Designing a nanobody against hypoxanthine phosphoribosyltransferase

The target is hypoxanthine phosphoribosyltransferase, a purine salvage enzyme, from Bacteroidota.

Target sequence: MIKIKDKEFVPFISAEEIDIRLKALGAQISKDFKNDNPIIIGVLNGAFMFLSDLAKYLDIPTEISFMKVASYVGTDSKGEVTDLIGLESDLLNRRVIVVEDIIDTGLSMTHLLKTINTKNPKSVSVATLLYKPDALRYNVEVDYIGFEIENKFVVGYGLDYDGQGRNIPSIYQLK

Starting nanobody: QVQLQESGGGLVQAGGSLRLSCAASGNLSSFDVMGWYRQAPGKEREFVAAITSYGSTKYADSVKGRFTISRDNAKNTVYLQMNSLKPEDTAVYYCASYPRRYWGQGTQVTVSS

Computed backbone of the complex, before any changes:
């Protein structure tokens, strides 16, 4: 059990479970993208640990990049400051894999995919460490899933509660 | 619908061996990772071993060199060969799968001293 501020969290998915699962995902992606030299884009901050560890199991040439979605969503007074930070790579005719920490409703991924598709990639695939199928509200095809989980709050392995817990090497769920 | 069915548990003397089996309903190749966990009375469930669809394995430090996990995709079955058993290995052993986290009902392993 760990405490972060006012919340208590219990062990859920161990670092060993994560490593074994990532080996399998890495092998699958390597097979599916053989000879394609995909560009792999991690969505900061949450996906940093997942992409970092997954990349060690990608047995093909790849380009690794990161991007961050602007932190305030829905403000119309600052439209020009809501741009994606770090997405400077030329995606034209590239096979793209977007890597997220968690997909629950699918709303943010829907918006992100629309933006990426304006860059005219050859294809866009979605990989996520965690997937909450019962929370899904938008039509998002998720191509690579680390773990399917129930609709419970989680921290660790890149995921935070109020800025804390991202560096925990395993996943904990709210008690 | 997916079901995982464990078998092969029982009572064994320290130093002995057991082989656990986990039969999956449906095609085992649909489950990227199959694993074994155990829970002793009053303890948290802990990882024992896992195997990927490509045959890569991982073991808890407490069982390395004594336990071997294997997979027969044609029979939809995952095995745990447990050698040199110790009283500390006494637990209910559960089979689990990923990415969809299914759990079996468990099979009791009791190692007498």
């Amino acid at each position: 059990m760990i405490k972060i501020k006012d919340k208590e969290f219990v062990p859920f998915i161990s670092a060993e479970e994560i490593d074994i699962r990532l080996k399998a995902l890495g092998a699958q992606i390597s097979k599916d993208f053989k000879n394609d030299n995909p560009i792999i884009i991690g969505v900061l901050n949450g996906a940093f640990m997942f992409l970092s560890d997954l990349a060690k199991y990608l047995d093909i040439p790849t380009e690794i990049s990161f991007m961050k979605v602007a932190s305030y969503v829905g403000t119309d007074s600052k439209g020009e400051v809501t741009d994606l930070i770090g997405l400077e790579s030329d995606l034209l005719n590239r096979r793209v894999i977007v890597v997220e920490d968690i997909i629950d409703t699918g709303l943010s991924m829907t918006h992100l995919l629309k933006t990426i598709n304006t860059k005219n990639p050859k294809s866009v695939s979605v990989a996520t460490l965690l997937y909450k199928p019962d929370a899904l509200r938008y039509n998002v095809e998720v191509d690579y899933i680390g773990f399917e989980i129930e609709n419970k709050f989680v921290v660790g392995y890149g995921l935070d509660y109020d800025g804390q817990g991202r560096n925990i090497p395993s996943i904990y769920q709210l008690k | 619908q997916v079901q995982l069915q464990e078998s092969g548990g029982g009572l064994v003397q320290a130093g002995g061996s057991l082989r656990l089996s986990c039969a999956a309903s449906g095609n085992l190749s649909s489950f990227d990772v199959m694993g074994w966990y155990r829970q002793a009375p009053g303890k948290e469930r802990e990882f024992v071993a896992a195997i990927t669809s490509y045959g890569s394995t991982k073991y808890a430090d407490s069982v390395k060199g004594r336990f071997t996990i294997s997979r027969d995709n044609a029979k939809n079955t995952v095995y745990l060969q447990m050698n040199s058993l110790k009283p500390e290995d006494t637990a209910v052993y559960y089979c689990a799968s990923y990415p969809r986290r299914y759990w079996g009902q468990g099979t009791q392993v009791t190692v007498s001293s």

The site comprises a target helix running from E16 to K31, the strand just before it, and a loop from I145 to E148. Numbering is sequential along each chain, with no antibody scheme. All structures and binding outcomes here are predictions from modelled interfaces, not measurements. Edits are always to the nanobody, and each design is compared with the working design, the best so far.

1. Problem: What does K58N do in CDR2? Solution: It is strongly favored by the calculation and becomes the working design. K58 lies against target E16 and I20 and forms a salt bridge with D19, whereas N58 only grazes K23. Binder F47 gains a backbone hydrogen bond to target E16, and binder Y98 reaches target R21. The contacts hardly explain so large a gain, though a shorter side chain may let the nanobody seat better.

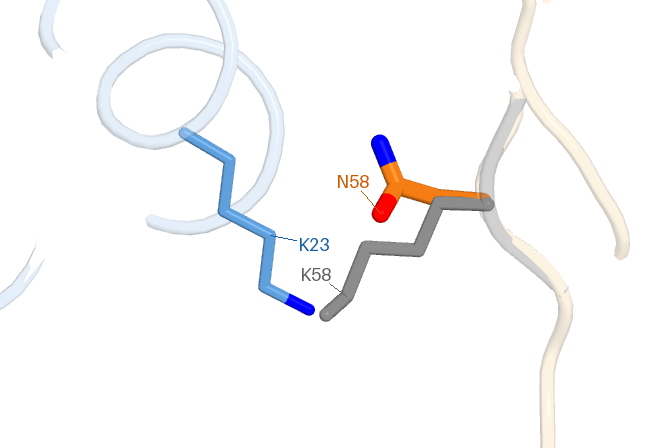
K58N near target K23, with the old side chain gray, the new one orange and target residues blue. Only one of the repeated predictions is pictured each time, with dashes for its possible hydrogen bonds; the description keeps to bonds found in a majority of the models.

2. Problem: How does F31Y fare in CDR1? Solution: The calculation is indifferent, so the edit is not kept. F31 has no stable contact, while Y31 rests on target A27 and Q28 and hydrogen-bonds to R21 through its backbone. The pose shifts and binder D32 loses its salt bridge to target R21, so gains and losses may cancel.

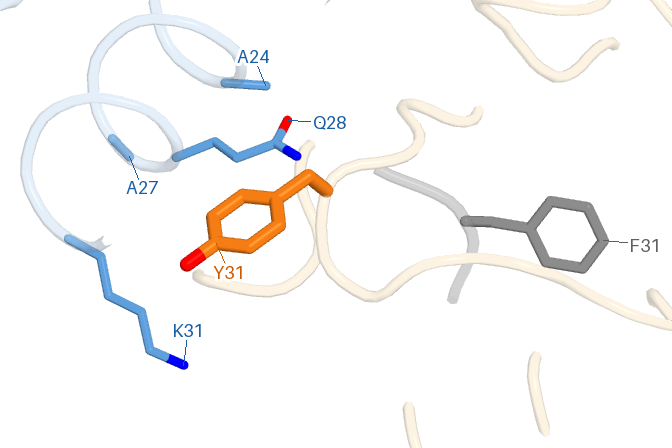
F31Y with target A24, A27, Q28 and K31.

3. Problem: What follows from P99G in CDR3? Solution: The calculation strongly disfavors it. P99 nestles against target R21 and I145 and makes a backbone-to-backbone hydrogen bond with E148. With glycine, no reliable pose emerges. Proline's ring probably supplies both a nonpolar surface and a fixed backbone shape.

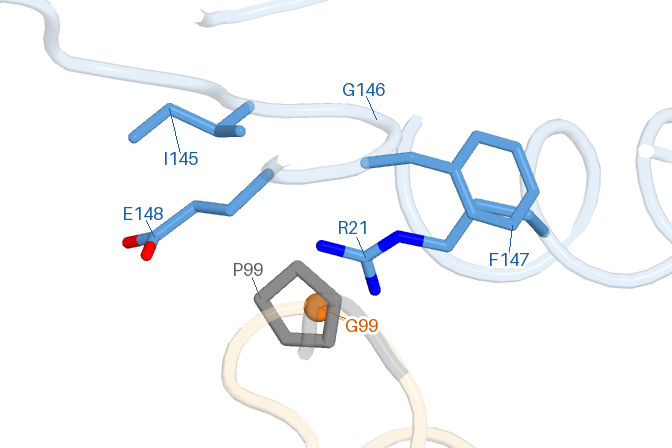
P99G with target R21 and I145 through E148.

4. Problem: What do D32R and V33T do together in CDR1? Solution: The pair is strongly disfavored. D32 contacts target R21, and V33 brushes I20, R21 and A24. In a different pose, R32 reaches target I145 and the backbone of V142 and D143, while T33 hydrogen-bonds to E148. Repulsion between R32 and target R21 could drive the move, but neither edit is isolated.

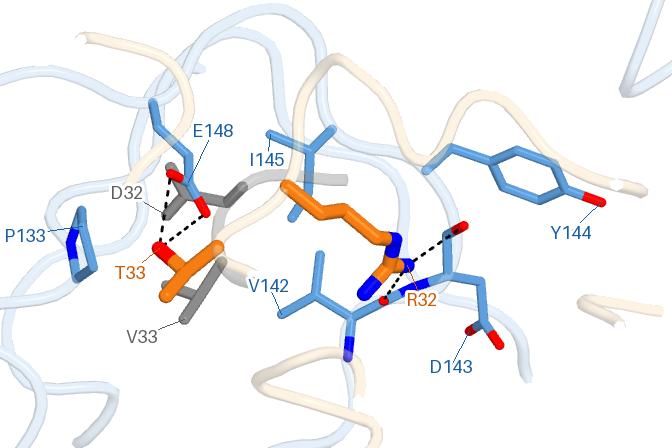
D32R and V33T with target P133, V142 through I145, and E148.

5. Problem: How does N58K fare alongside Y98L in CDR3? Solution: This design is strongly disfavored by the calculation. K58 regains its salt bridge to target D19. L98 keeps tyrosine's contacts with target R21 and F147 but loses E17, including a hydrogen bond. Design 1 suggests that restoring lysine is costly in itself, leaving leucine's share unknown.

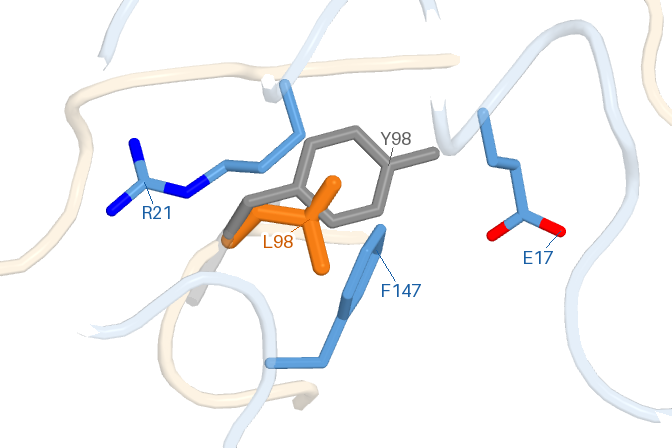
Y98L with target E17, R21 and F147.

6. Problem: What happens when F31Y is paired with Y59W in CDR2? Solution: The calculation favors the pair, and both edits enter the working design. The pose shifts, Y31 again meets target R21, A27 and Q28, and binder Y37 gains a hydrogen bond to target E17. Y59 has no lasting contact, and W59 just skims target E16. Since F31Y alone is neutral, tryptophan seems to help, alone or with Y31, perhaps by adjusting the neighboring binder surface.

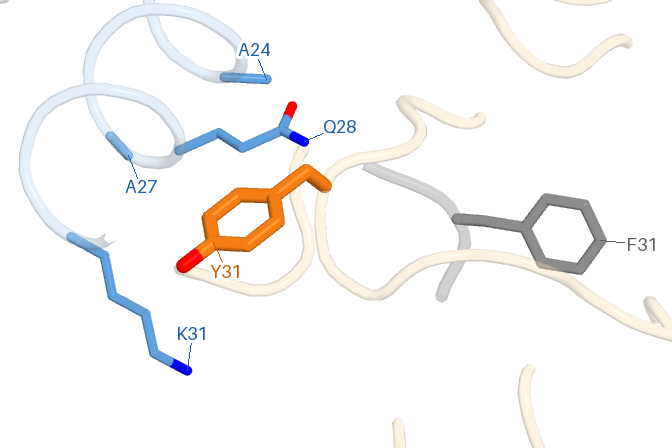
F31Y with target A24, A27, Q28 and K31.

7. Problem: What is the effect of Y31E with S56A in CDR2? Solution: The combination is disfavored. E31 retains none of tyrosine's contacts, and binder R100 loses its salt bridge to target E148. A56, like serine, only brushes target I20 and K23. Losing the ring on the helix is a plausible cause, though the edits are not separated.

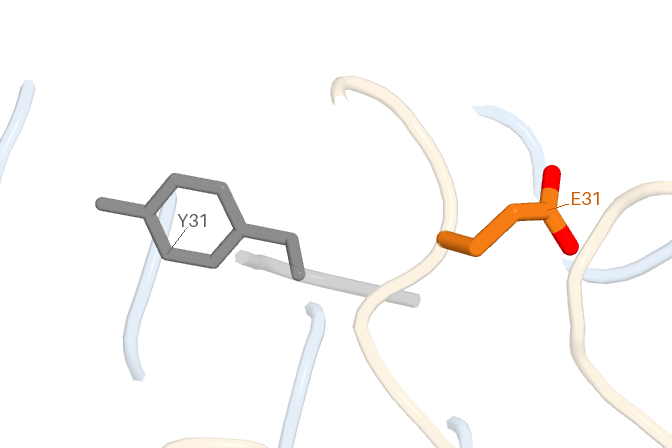
Y31E, with no target residue close enough to draw.

8. Problem: What does S29D do in CDR1? Solution: It is neither favored nor disfavored, and S29 stays. Neither residue holds a contact with the target, so the added charge presumably faces solvent.

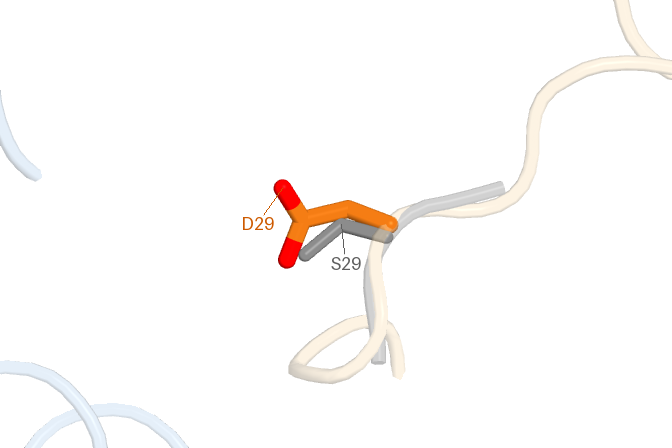
S29D, with no target residue close enough to draw.

9. Problem: How does R100K fare in CDR3? Solution: The calculation sees little difference, and R100 stays. Arginine lies against target E148 and forms a salt bridge with it, while lysine keeps only the packing. The bridge appears dispensable, at least while the positive charge remains.

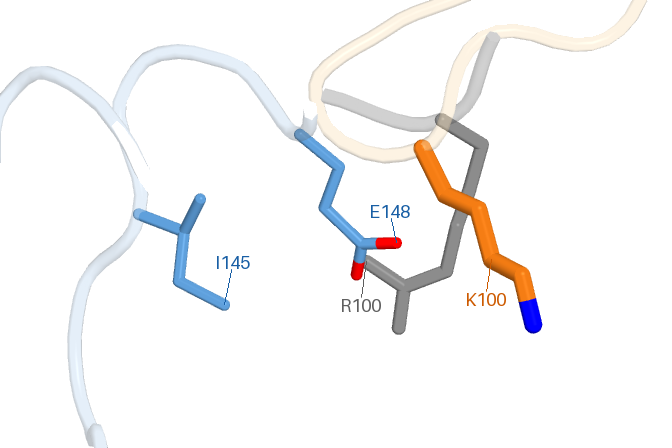
R100K with target I145 and E148.

10. Problem: What comes of P99Y? Solution: It is strongly disfavored. No dependable pose replaces the one in which proline meets target R21, I145 and E148. An aromatic ring may be too bulky here, and it cannot restrain the backbone as proline does.

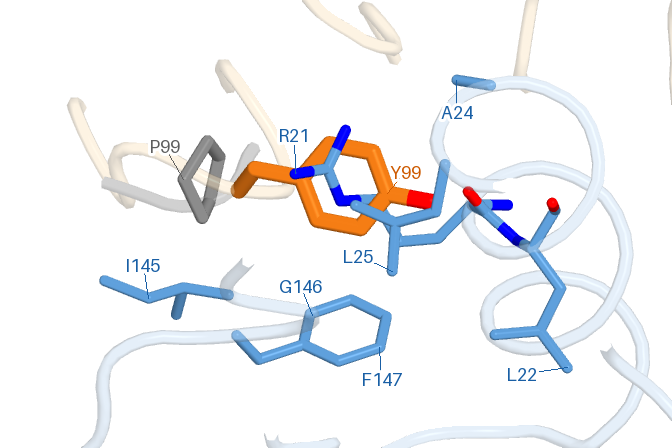
P99Y laid onto the earlier pose, with target R21, L22, A24, L25 and I145 through F147.

11. Problem: And P99V? Solution: The calculation strongly disfavors it and yields no trustworthy pose. Valine is nonpolar and close to proline in size, so those properties alone seem insufficient beside target R21 and I145.

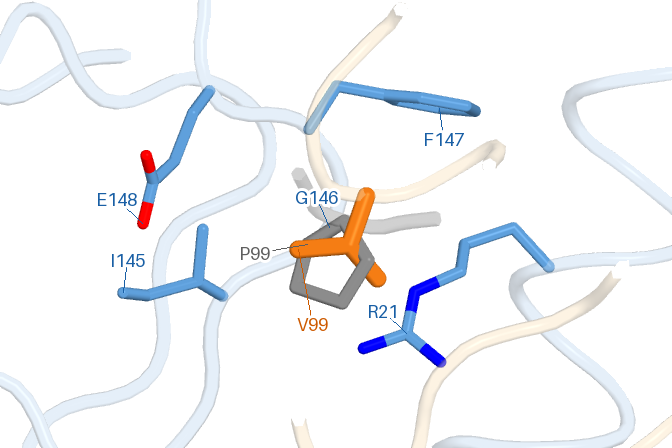
P99V with target R21 and I145 through E148.

12. Problem: How does P99D fare? Solution: It is strongly disfavored, with the pose left uncertain. Aspartate might in principle pair with target R21, but it also brings negative charge near E148 and gives up proline's ring.

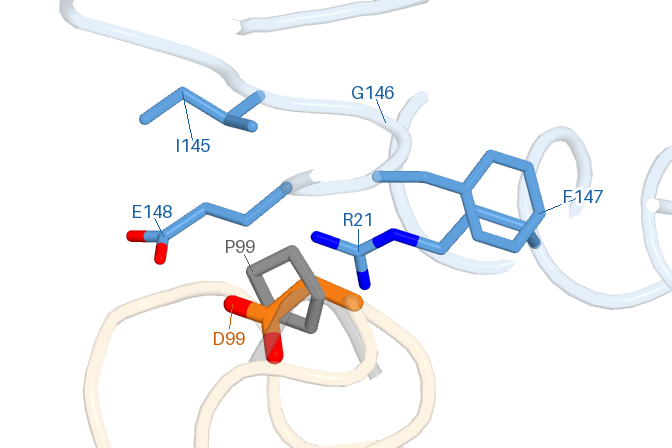
P99D with target R21 and I145 through E148.

13. Problem: What do A50S and T57W do in CDR2? Solution: The calculation strongly disfavors them. A50 rests on target I20, a contact serine loses. T57 grazes target I20 and K23, whereas W57 makes a backbone hydrogen bond to K31 at the helix's far end. The pose shifts, and binder Y31 leaves the helix for target E148. Either added polarity or added bulk could be responsible.

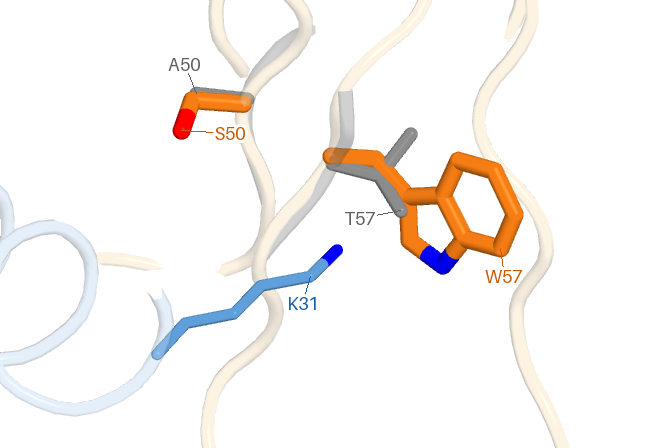
T57W and A50S with target K31.

14. Problem: What results from D32Q with R100M? Solution: This design is strongly disfavored and has no reliable pose. D32 by now only brushes target R21, while R100 pairs with E148. Each edit removes a charge complementary to the nearby target residue, but their effects cannot be told apart.

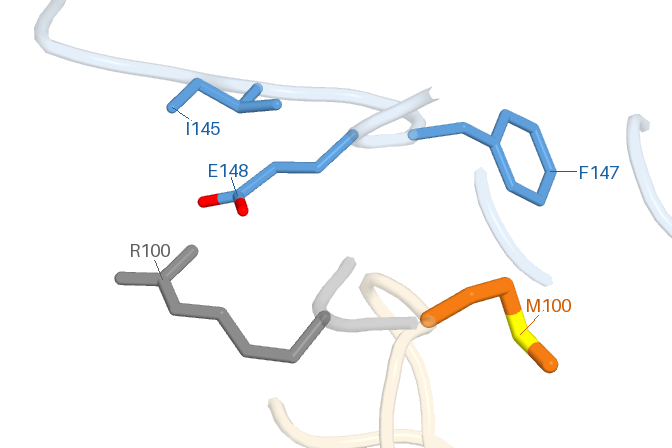
R100M with target I145, F147 and E148.

15. Problem: How do Y31T and W59R fare together? Solution: Both edits at once are strongly disfavored by the calculation. T31 loses the contacts with target R21, A27 and Q28, and R59 loses tryptophan's slight touch on E16. Binder D32 recovers its salt bridge to target R21, which evidently does not make up for replacing the two aromatics.

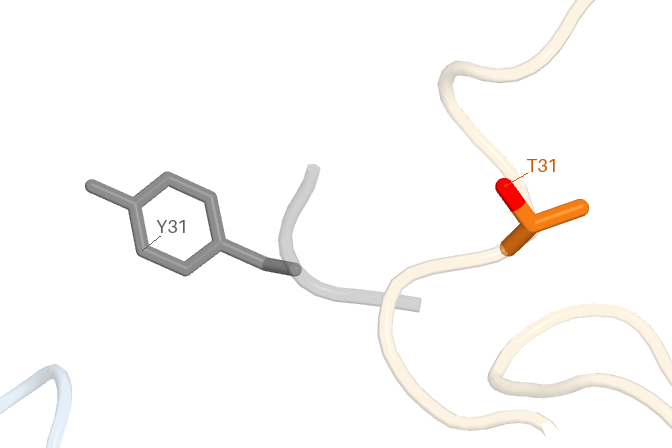
Y31T, with no target residue close enough to draw.

16. Problem: What about Y31F with V33I? Solution: The calculation strongly disfavors the pair and finds no convincing pose. In the working design, Y31 lies on the target helix and V33 sits against its I20 and R21. Earlier designs dock with F31, so crowding by isoleucine is a suspect, but it is never tested alone.

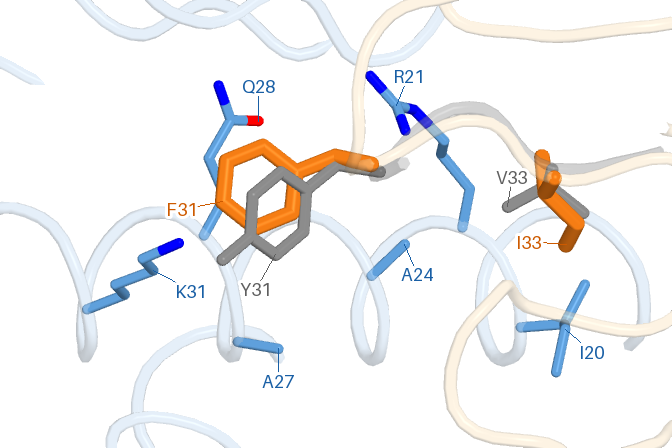
Y31F and V33I laid onto the earlier pose, with target I20, R21, A24, A27, Q28 and K31.

17. Problem: What does P99A do? Solution: It is strongly disfavored, and the pose is unresolved. Alanine is unlikely to crowd target R21 or I145, so the common thread at this position seems to be the loss of proline's ring, which may align the backbone with target E148.

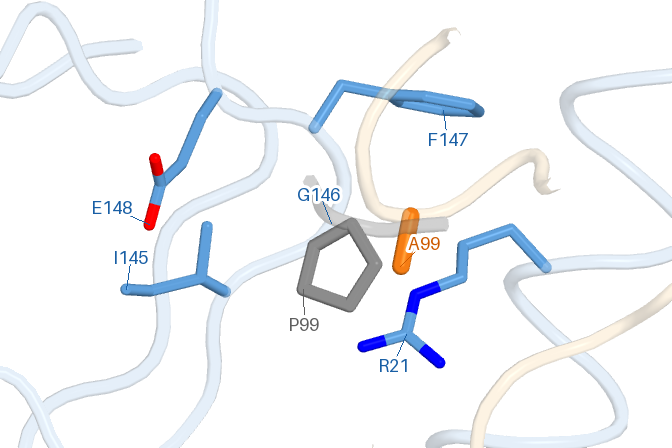
P99A with target R21 and I145 through E148.

18. Problem: How does Y98T fare? Solution: It is favored by the calculation and joins the working design. Y98 hydrogen-bonds to target E17 and leans on E17, R21 and F147, while T98 touches only F147. The contacts do not explain the gain. A small, branched side chain may relieve crowding or steady the loop beside P99.

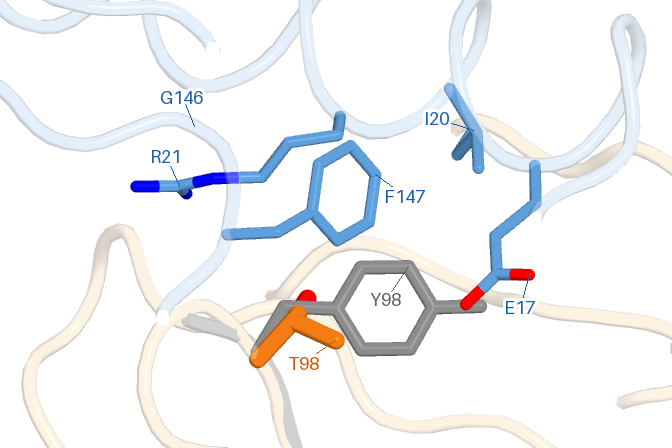
Y98T with target E17, I20, R21, G146 and F147.

The best design overall carries F31Y, K58N, Y59W and Y98T. The calculation strongly favors it over the start, and its predicted interface is confident.

Final nanobody: QVQLQESGGGLVQAGGSLRLSCAASGNLSSYDVMGWYRQAPGKEREFVAAITSYGSTNWADSVKGRFTISRDNAKNTVYLQMNSLKPEDTAVYYCASTPRRYWGQGTQVTVSS

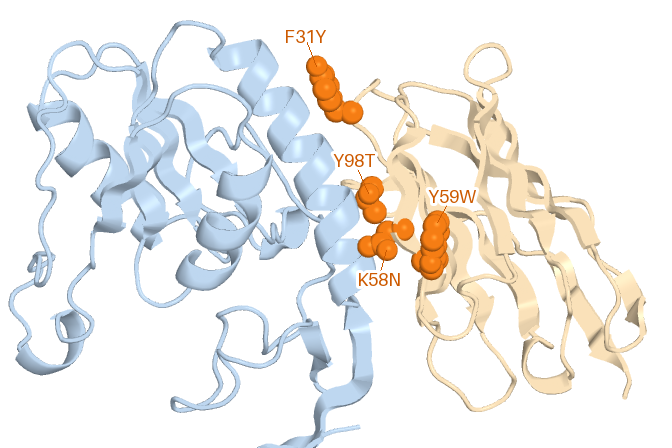
The final complex, with the target pale blue, the binder pale orange and side chains that differ from the start as orange spheres.

The predictions favor a binder that covers the target helix and anchors on the adjacent loop. Proline at binder position 99 is the clearest preference, meeting target R21, I145 and the E148 backbone. Beside it, threonine at 98 suits target F147, and arginine or lysine at 100 suits E148. Along the helix, the final model has binder Y37 and R101 as polar partners for target E17, compact V33, A50 and T52 over target I20, and binder Y31 and Y54 on target A27. Asparagine is favored at 58, where it now hydrogen-bonds to the target E16 backbone, and tryptophan at 59 is favored in company with Y31.

The predictions argue against replacing P99 or restoring K58. Less certainly, because the edits come in pairs, they also discourage a positive charge at 32, a nonaromatic residue at 31, and larger or more polar side chains at 33, 50 and 57. Here, a good fit seems to matter more than an extra salt bridge or hydrogen bond.